# Nanobody mutations against the endoribonuclease YbeY

The target was bacterial endoribonuclease YbeY: MSLSITKRTKKPLPRLSFESMKNKVLGKKYNLSLVFSGDTLMKRLNKKYRKKDYAPNVLSFPIDKEEGEIFISTSVAERESKKFAMSYKSFIGYLFIHGMLHLKGHRHGSKMNRMERELLKSFRLS

Starting nanobody, numbered sequentially along the chain: QVQLQESGGGLVQAGGSLRLSCAASGSSIRNDPMGWYRQAPGKQREFVAISLSRFSDEAGSVKGRFTISRDNAKNTVYLQMNSLEPEDTAVYYCNVHKGDKDYWGQGTQVTVSA

In silico complex, binder last:
């Protein structure tokens, strides 16, 4: 309905309440596509759209006022979760929240960090 | 393995329209990133358009004139080219990114005469 999930990698998805998280952050009417991808596509997209030559952990693409698409790299997420002493599940949850806040127009800063922490806590991921 | 076949190229006068098709076989391309690229004689291959799972975009030089679309039932992606200019003359290539690999068609020639 309002959330579609596409897996383009072999790594299993963590058991997260993606639809509940999406509805809380973006609302039920927002149409979101969530794609789990590998490093090669993420690097190409990052170079094309952000002019940076590395594979990011998450990318967000607004399509319309109530439609967007988020890409998360499972391999980058796994490596970075270890760096931040977070479980893979919790880190994927964080990246998803982070991507959705960007779709709402938020930018990095203390306000966005606060919202991320509150959302992670409410879904028992922190 | 996926195989790509472009079609719809040809000779057209400036201001005209063409629709390119890229039919995939061997595997479904549903939700796979696909794109169109072109290469004019003596130039490097350049980006024209991309279609991700839902997001799509066209290069600035063709935005408003070219539109990428797809028909998942026919396992096909399209490039609608309107208001063609002689500078659009090139071989147009279809690309799909599947299994973290890129697959390319053999190309279709588009020639725009003044």
């Amino acid at each position: 309905m309002s959330l579609s999930i596409t897996k383009r990698t072999k790594k299993p998805l963590p058991r997260l309440s993606f639809e509940s998280m999406k509805n809380k952050v973006l609302g039920k009417k927002y149409n979101l596509s969530l794609v789990f991808s590998g490093d090669t596509l993420m690097k190409r997209l990052n170079k094309k759209y952000r002019k940076k030559d590395y594979a990011p952990n998450v990318l967000s693409f607004p399509i319309d006022k109530e439609e967007g698409e988020i890409f998360i790299s499972t391999s980058v997420a796994e490596r970075e979760s270890k760096k931040f002493a977070m479980s893979y599940k919790s880190f994927i949850g964080y990246l998803f929240i982070h991507g959705m806040l960007h779709l709402k127009g938020h930018r990095h800063g203390s306000k966005m960090n606060r919202m991320e922490r509150e959302l992670l806590k409410s879904f028992r991921l922190s | 393995q996926v195989q790509l076949q472009e079609s719809g190229g040809g000779l057209v006068q400036a201001g005209g329209s063409l629709r390119l098709s890229c039919a995939a076989s061997g595997s479904s391309i549903r939700n796979d990133p696909m794109g169109w690229y072109r290469q004019a004689p003596g130039k490097q291959r350049e980006f024209v358009a991309i279609s991700l799972s839902r997001f799509s975009d066209e290069a600035g030089s063709v935005k408003g004139r070219f539109t990428i679309s797809r028909d998942n039932a026919k396992n096909t992606v399209y490039l609608q080219m309107n208001s063609l200019e002689p500078e659009d003359t090139a071989v147009y290539y279809c690309n799909v990114h599947k299994g973290d690999k890129d697959y390319w068609g053999q190309g279709t020639q588009v020639t725009v005469s003044a």

All structures and effects described here are model predictions, and none was tested experimentally.

## K98Y

The first variant replaced binder K98, in CDR3, with tyrosine. The starting nanobody served as the template, meaning the best design so far, and had no reliable pose from which to read contacts. The model estimated that K98Y diminished binding. The variant could not be placed reliably either, leaving the drop unexplained.

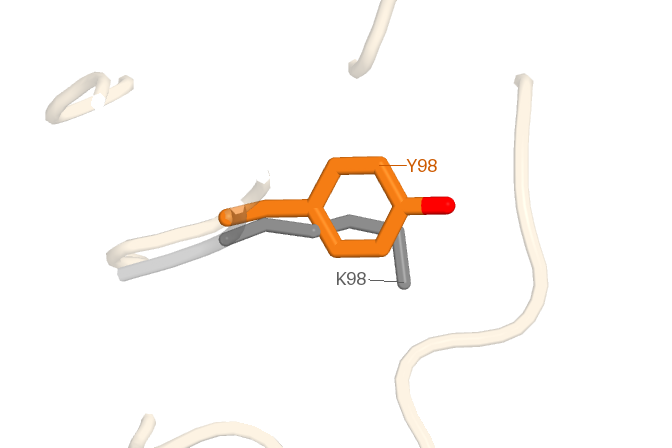
K98Y, with the old binder laid onto the new pose and no target residue near enough to draw (close-ups show old side chains in gray, new ones in orange and target residues in blue). Throughout, dashed lines are the polar contacts of just the one model drawn; the description keeps to bonds found in a majority of the models.

## I50V and R54S

Two CDR2 mutations shortened binder I50 and removed the charge of R54, neither of which had known contacts yet. In predicted binding, the pair was a step backward from the template. The pose remained uncertain, and the two effects could not be separated.

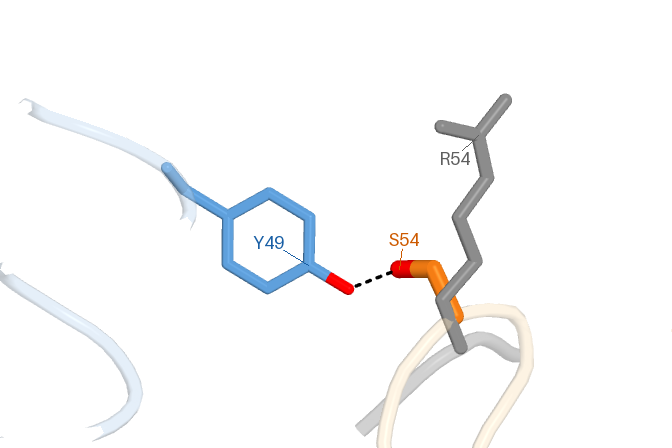
R54S beside target Y49, with the old binder laid onto the new pose.

## S53T

Binder S53, also in CDR2 and without known partners, became threonine. This variant outperformed the template in the prediction and replaced it. The nanobody now had a credible pose, with T53 grazing target T6, S33, V35, E69 and F71, all on β-strands. The added methyl group probably began to fill space against this partly nonpolar surface.

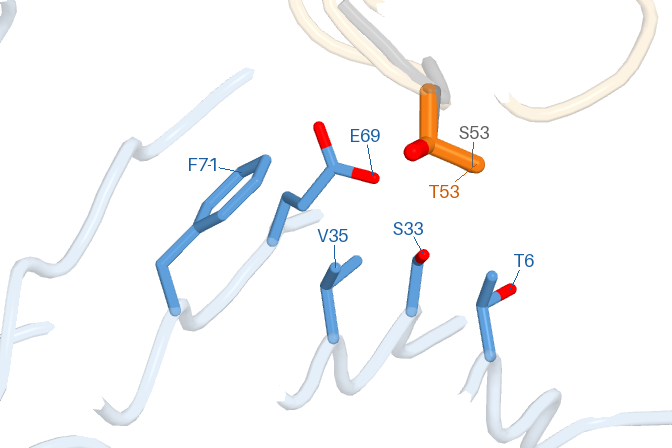
S53T with target T6, S33, V35, E69 and F71.

## S56I

Binder S56 in CDR2, which made no lasting contact with the target, was changed to isoleucine. By the model's estimate, binding weakened, and the template stayed. The pose became uncertain again. No lost serine contact explained this, though a branched side chain may have suited the loop's shape poorly.

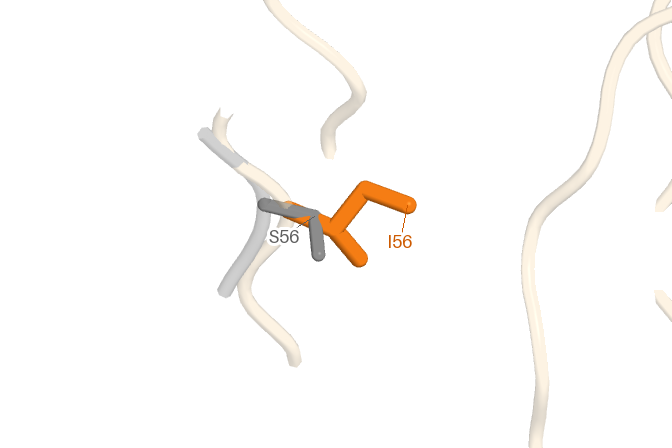
S56I, with no target residue close enough to draw.

## T53V and F55L

This variant swapped the hydroxyl of binder T53 for a methyl and replaced F55 with leucine. T53 had brushed the target's strands, while F55 lay against target Y49, F61 and I63 and made a backbone hydrogen bond to E69.

Predicted binding fell below the template's, and no dependable pose emerged. Removing a ring from that hydrophobic cluster was a plausible cause, but the valine could also have contributed.

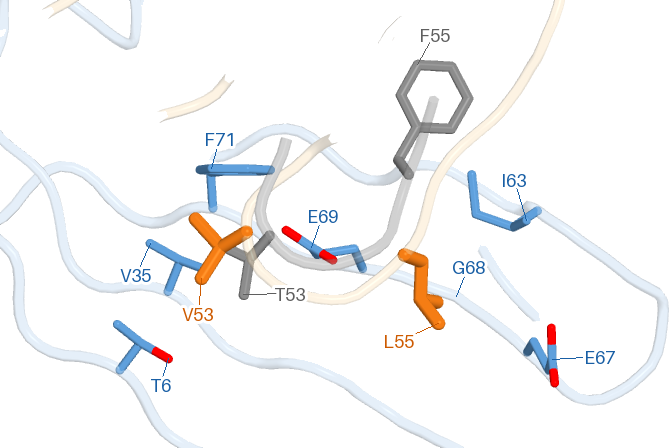
F55L and T53V with target T6, V35, I63, E67, G68, E69 and F71.

## N31Y and L52S

Binder N31 in CDR1, which rested on target T6, became tyrosine. L52 in CDR2, nestled among target L45, F61 and F71, became serine. The variant was predicted to underperform the template by a wide margin, and its placement was unreliable. Serine would leave a nonpolar patch uncovered and tyrosine might crowd the strand, so either could have been responsible.

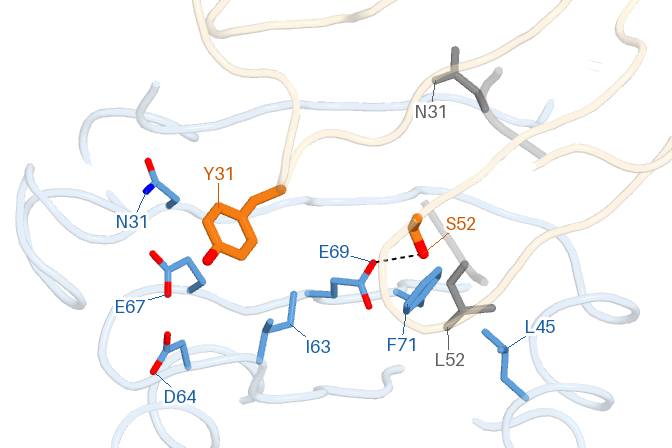
L52S and N31Y with target N31, L45, I63, D64, E67, E69 and F71.

## R30K and T53I

Binder R30 in CDR1, which had no persistent target contact, became lysine, and the lightly touching T53 became isoleucine. The model estimated that the pair greatly boosted binding, and both mutations entered the template.

K30 also made no stable contact, whereas I53 settled against target V35. A longer, fully nonpolar side chain meeting a valine seemed the likelier explanation, although neither mutation was tried alone.

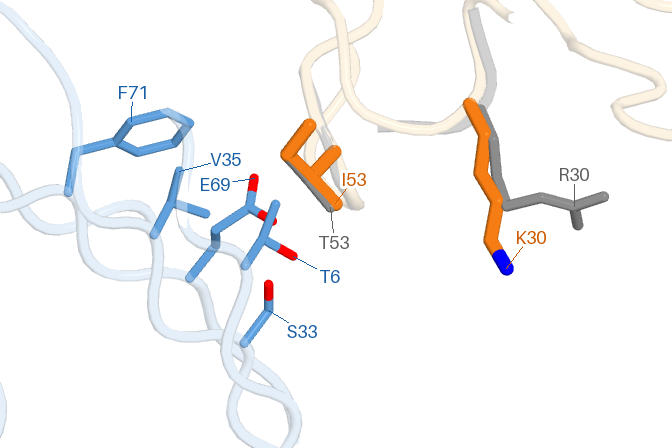
T53I and R30K with target T6, S33, V35, E69 and F71.

## P33Y and I53V

Binder P33 in CDR1, which touched target R8 and L41, was replaced by tyrosine, and I53, in contact with target V35, was trimmed to valine. In predicted binding, this was a large step backward, with no trustworthy pose. Tyrosine may have been too bulky for the proline's place, or valine too short to pack well. Both variants containing V53 carried a second mutation, so valine's own effect remained unknown.

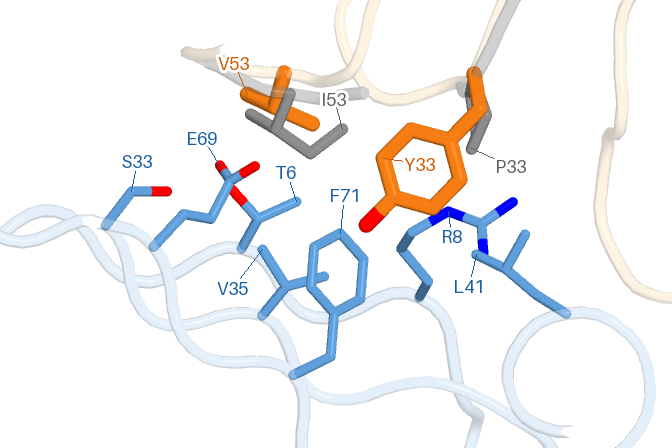
P33Y and I53V with target T6, R8, S33, V35, L41, E69 and F71, the variant laid onto the earlier design's pose.

## H97F

Binder H97 in CDR3 became phenylalanine. The histidine had leaned on helical target residues T40, L41 and R44, and the position made a backbone hydrogen bond to target R8. The variant outperformed the template in the model and took its place.

F97 kept all three helix contacts, but the bond to R8 disappeared, as did binder P33's contact with R8. In CDR2, binder R54 gained packing against target I63 and E67, and F55 against E69. A nonpolar ring probably suited L41 and the aliphatic parts of its neighbors better, and may have helped seat the whole nanobody.

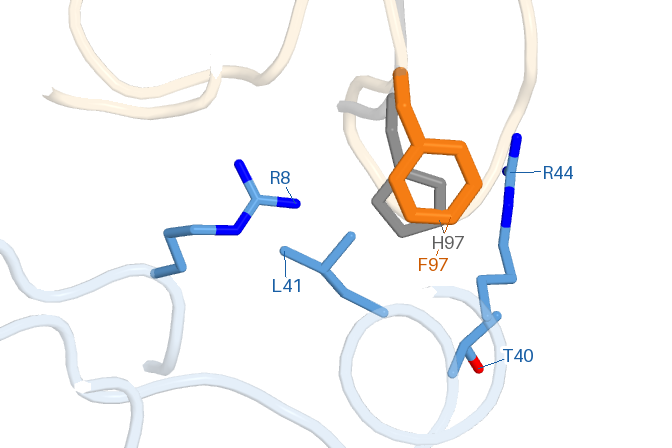
H97F with target R8, T40, L41 and R44.

## L52F

Binder L52, lying against target L45, F61 and F71, was enlarged to phenylalanine. The model estimated that this sharply diminished binding, so leucine stayed.

The ring kept those partners and added target I63 and E69. Binder Y37 gained a hydrogen bond to target K48, and I50 and F55 found new contacts, but F47 lost target K48 and R54 lost its packing on I63 and E67. The extra bulk apparently shifted the interface, showing that more contacts at one position need not mean a better fit.

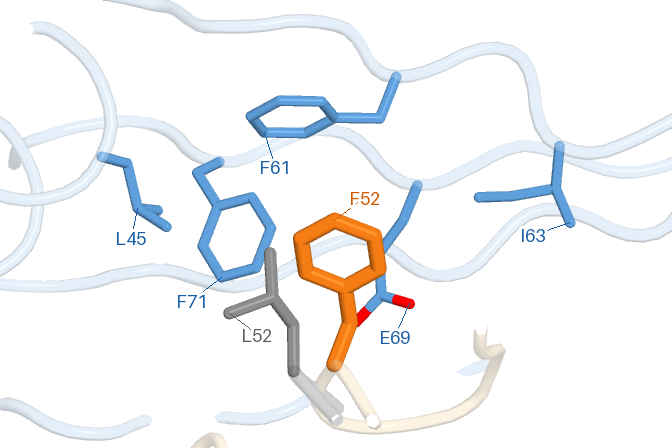
L52F with target L45, F61, I63, E69 and F71.

## D32S and D57Y

Two binder aspartates were replaced together. D32 in CDR1 had formed a salt bridge with target R8, and D57 in CDR2 had touched and hydrogen-bonded to target Y49. Predicted binding was far below the template's.

S32 only grazed R8, and Y57 lay on target F61 and I63 instead of Y49. Binder framework residues Y37 and F47 picked up helix contacts, as did I50, while L52 lost target L45 and R54 lost packing on I63 and E67. Two polar anchors had gone at once, and either loss could have caused the rearrangement.

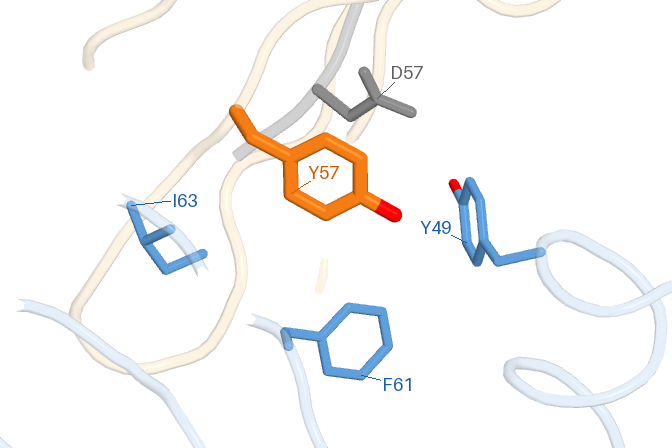
D57Y with target Y49, F61 and I63.

## L52M

Methionine was tried in place of binder L52, whose partners were target L45, F61 and F71. The variant underperformed the template in the prediction and was dropped. M52 retained L45 and F71 but traded F61 for target L41. Together with L52F, this suggested that being hydrophobic was not enough, and that the site favored leucine's compact, branched shape.

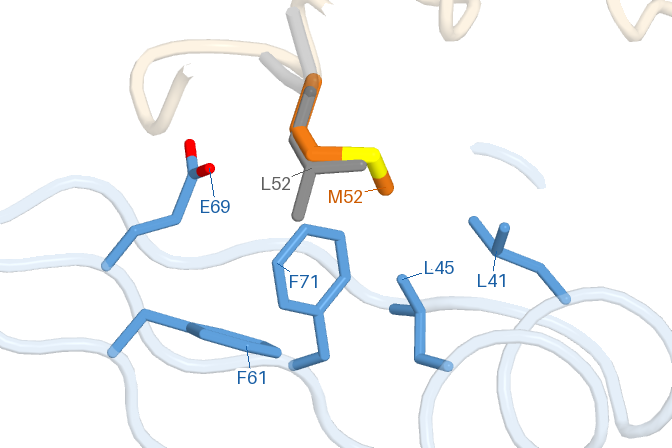
L52M with target L41, L45, F61, E69 and F71.

## I53A

Binder I53, which in this template rested on target T6 and V35, was cut back to alanine. The model estimated a large loss of binding.

A53 only skimmed target S33, V35 and E69. Its neighbors shifted too: binder R54 exchanged packing on target I63 and E67 for E69, and F55 lost packing on E69. Isoleucine probably both filled the space over the strands and positioned the rest of CDR2, consistent with the earlier gains as this residue grew.

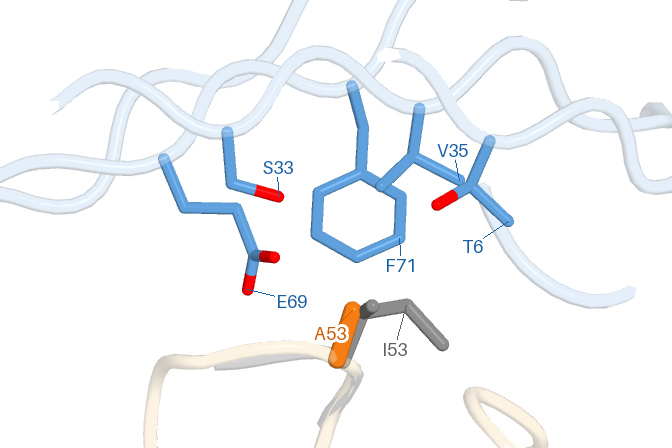
I53A with target T6, S33, V35, E69 and F71.

## N31D

Binder N31, which touched target T6 and made a backbone hydrogen bond to R8, became aspartate. In modelled binding, this was a major step backward from the template.

The backbone bond survived, but the T6 contact did not, and no salt bridge formed with the nearby target K7 or R8. Binder F47 slid from target K48 to Y49, L52 lost L45, and R54 lost I63. An unpaired charge beside binder D32 may have been less comfortable than a neutral amide.

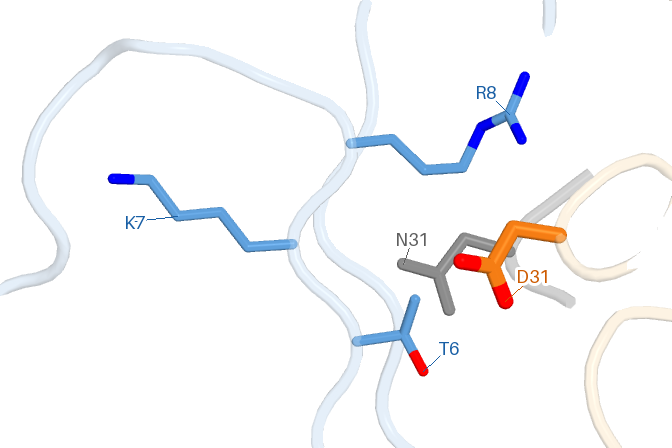
N31D with target T6, K7 and R8.

## N31K and D32N

Here binder N31, the partner of target T6 and R8, became lysine, while D32, salt-bridged to R8, became neutral asparagine. The variant was predicted to fall far short of the template and had no credible pose. Adding a positive charge and removing a negative one beside target K7 and R8 was probably unfavorable, though the two mutations could not be judged separately.

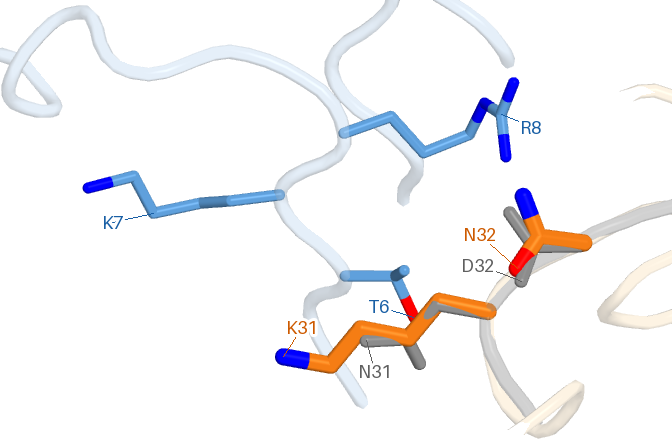
N31K and D32N with target T6, K7 and R8, the variant laid onto the earlier design's pose.

## D32S and D100E

Binder D32, the salt-bridge partner of target R8, again became serine, and D100 in CDR3, which touched target T40, was lengthened to glutamate. The model estimated that binding dropped steeply, and it could not place the variant reliably. Every variant lacking D32 had fared much worse, which pointed to the salt bridge, but each carried another mutation too.

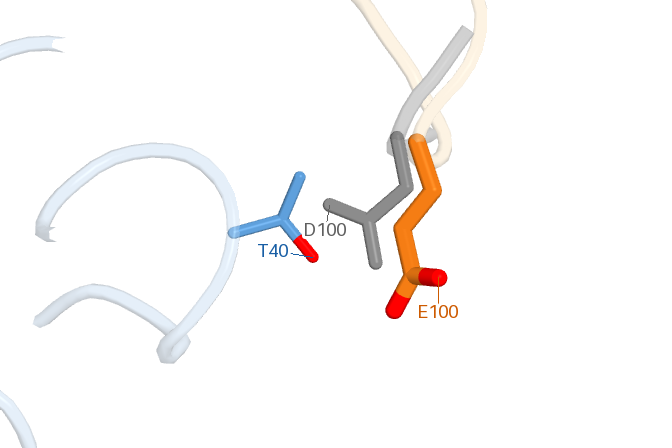
D100E beside target T40, with the variant laid onto the earlier design's pose.

## D57N

Binder D57, which lay against target Y49 and hydrogen-bonded to it, became asparagine. In predicted binding, this small chemical change was a large step backward. N57 lost the hydrogen bond and hardly reached Y49. A carboxylate probably accepted the tyrosine's hydroxyl better than an amide could, a reading that also fit the loss of this bond with D57Y.

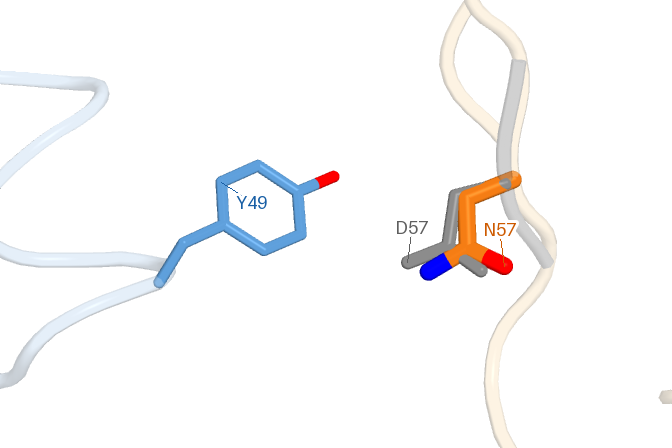
D57N with target Y49.

## I53F

Binder I53, resting on target T6 and V35, was enlarged to phenylalanine. The variant underperformed the template in the model and was not kept.

F53 contacted target T6, R8, V35, E69 and F71 and made a backbone hydrogen bond to E69, yet binder R54 again lost its packing on I63 and E67. With alanine apparently too small and phenylalanine too large, the site seemed to favor an intermediate size.

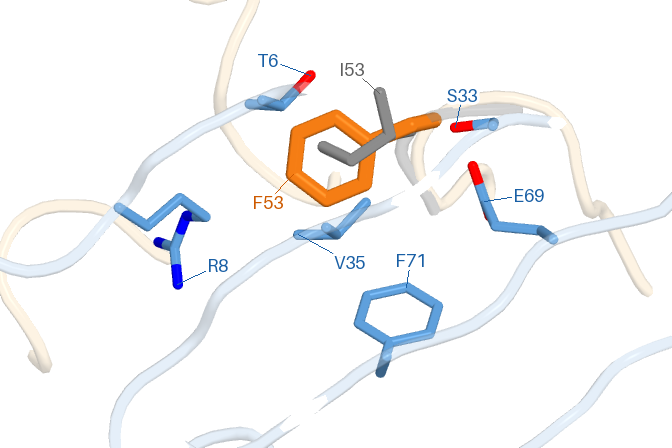
I53F with target T6, R8, S33, V35, E69 and F71.

## The best design and what YbeY favored

The best design carried R30K, S53I (by way of threonine) and H97F. Its interface was modelled with confidence, and its predicted binding was far better than the starting nanobody's.

Its sequence was: QVQLQESGGGLVQAGGSLRLSCAASGSSIKNDPMGWYRQAPGKQREFVAISLIRFSDEAGSVKGRFTISRDNAKNTVYLQMNSLEPEDTAVYYCNVFKGDKDYWGQGTQVTVSA

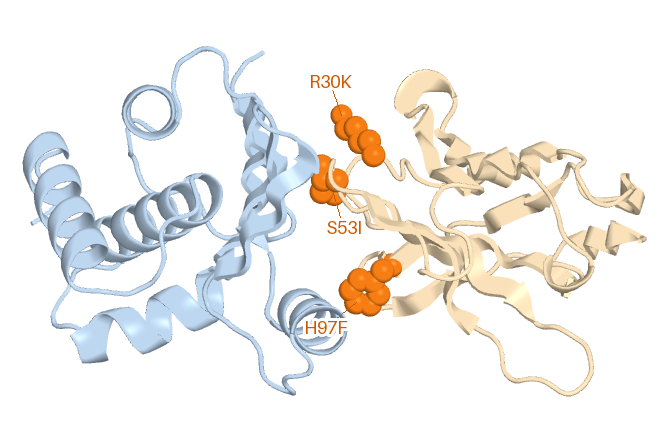
The final complex, with the target in pale blue, the binder in pale orange and side chains that differ from the start as orange spheres.

The predictions favored a closely fitted hydrophobic center in CDR2: leucine at binder position 52 against target L45, F61 and F71, and isoleucine at 53 over target T6 and V35. Binder F55 covered target Y49, F61 and I63, though its ring was never tested alone. Against target T40, L41 and R44, phenylalanine was preferred to histidine at binder position 97.

Around that center, the model favored a neutral asparagine at binder position 31 by target T6, aspartate at 57 for target Y49 and, less certainly, aspartate at 32 for target R8. Binder R54 formed a salt bridge with target E67 and hydrogen bonds to S4 and E69. Binder D102 paired with target R44, while P33, F47 and D100 touched target L41, K48 and T40, respectively. None of these supporting residues was mutated in isolation.

The predictions argued against aromatic bulk at 52 or 53, methionine at 52, a very small residue at 53, a charge at 31 and removal of the aspartates at 32 and 57. Several disfavored variants also pulled binder R54 away from target I63 and E67, so the model tended to favor filling each site without displacing the neighboring contacts.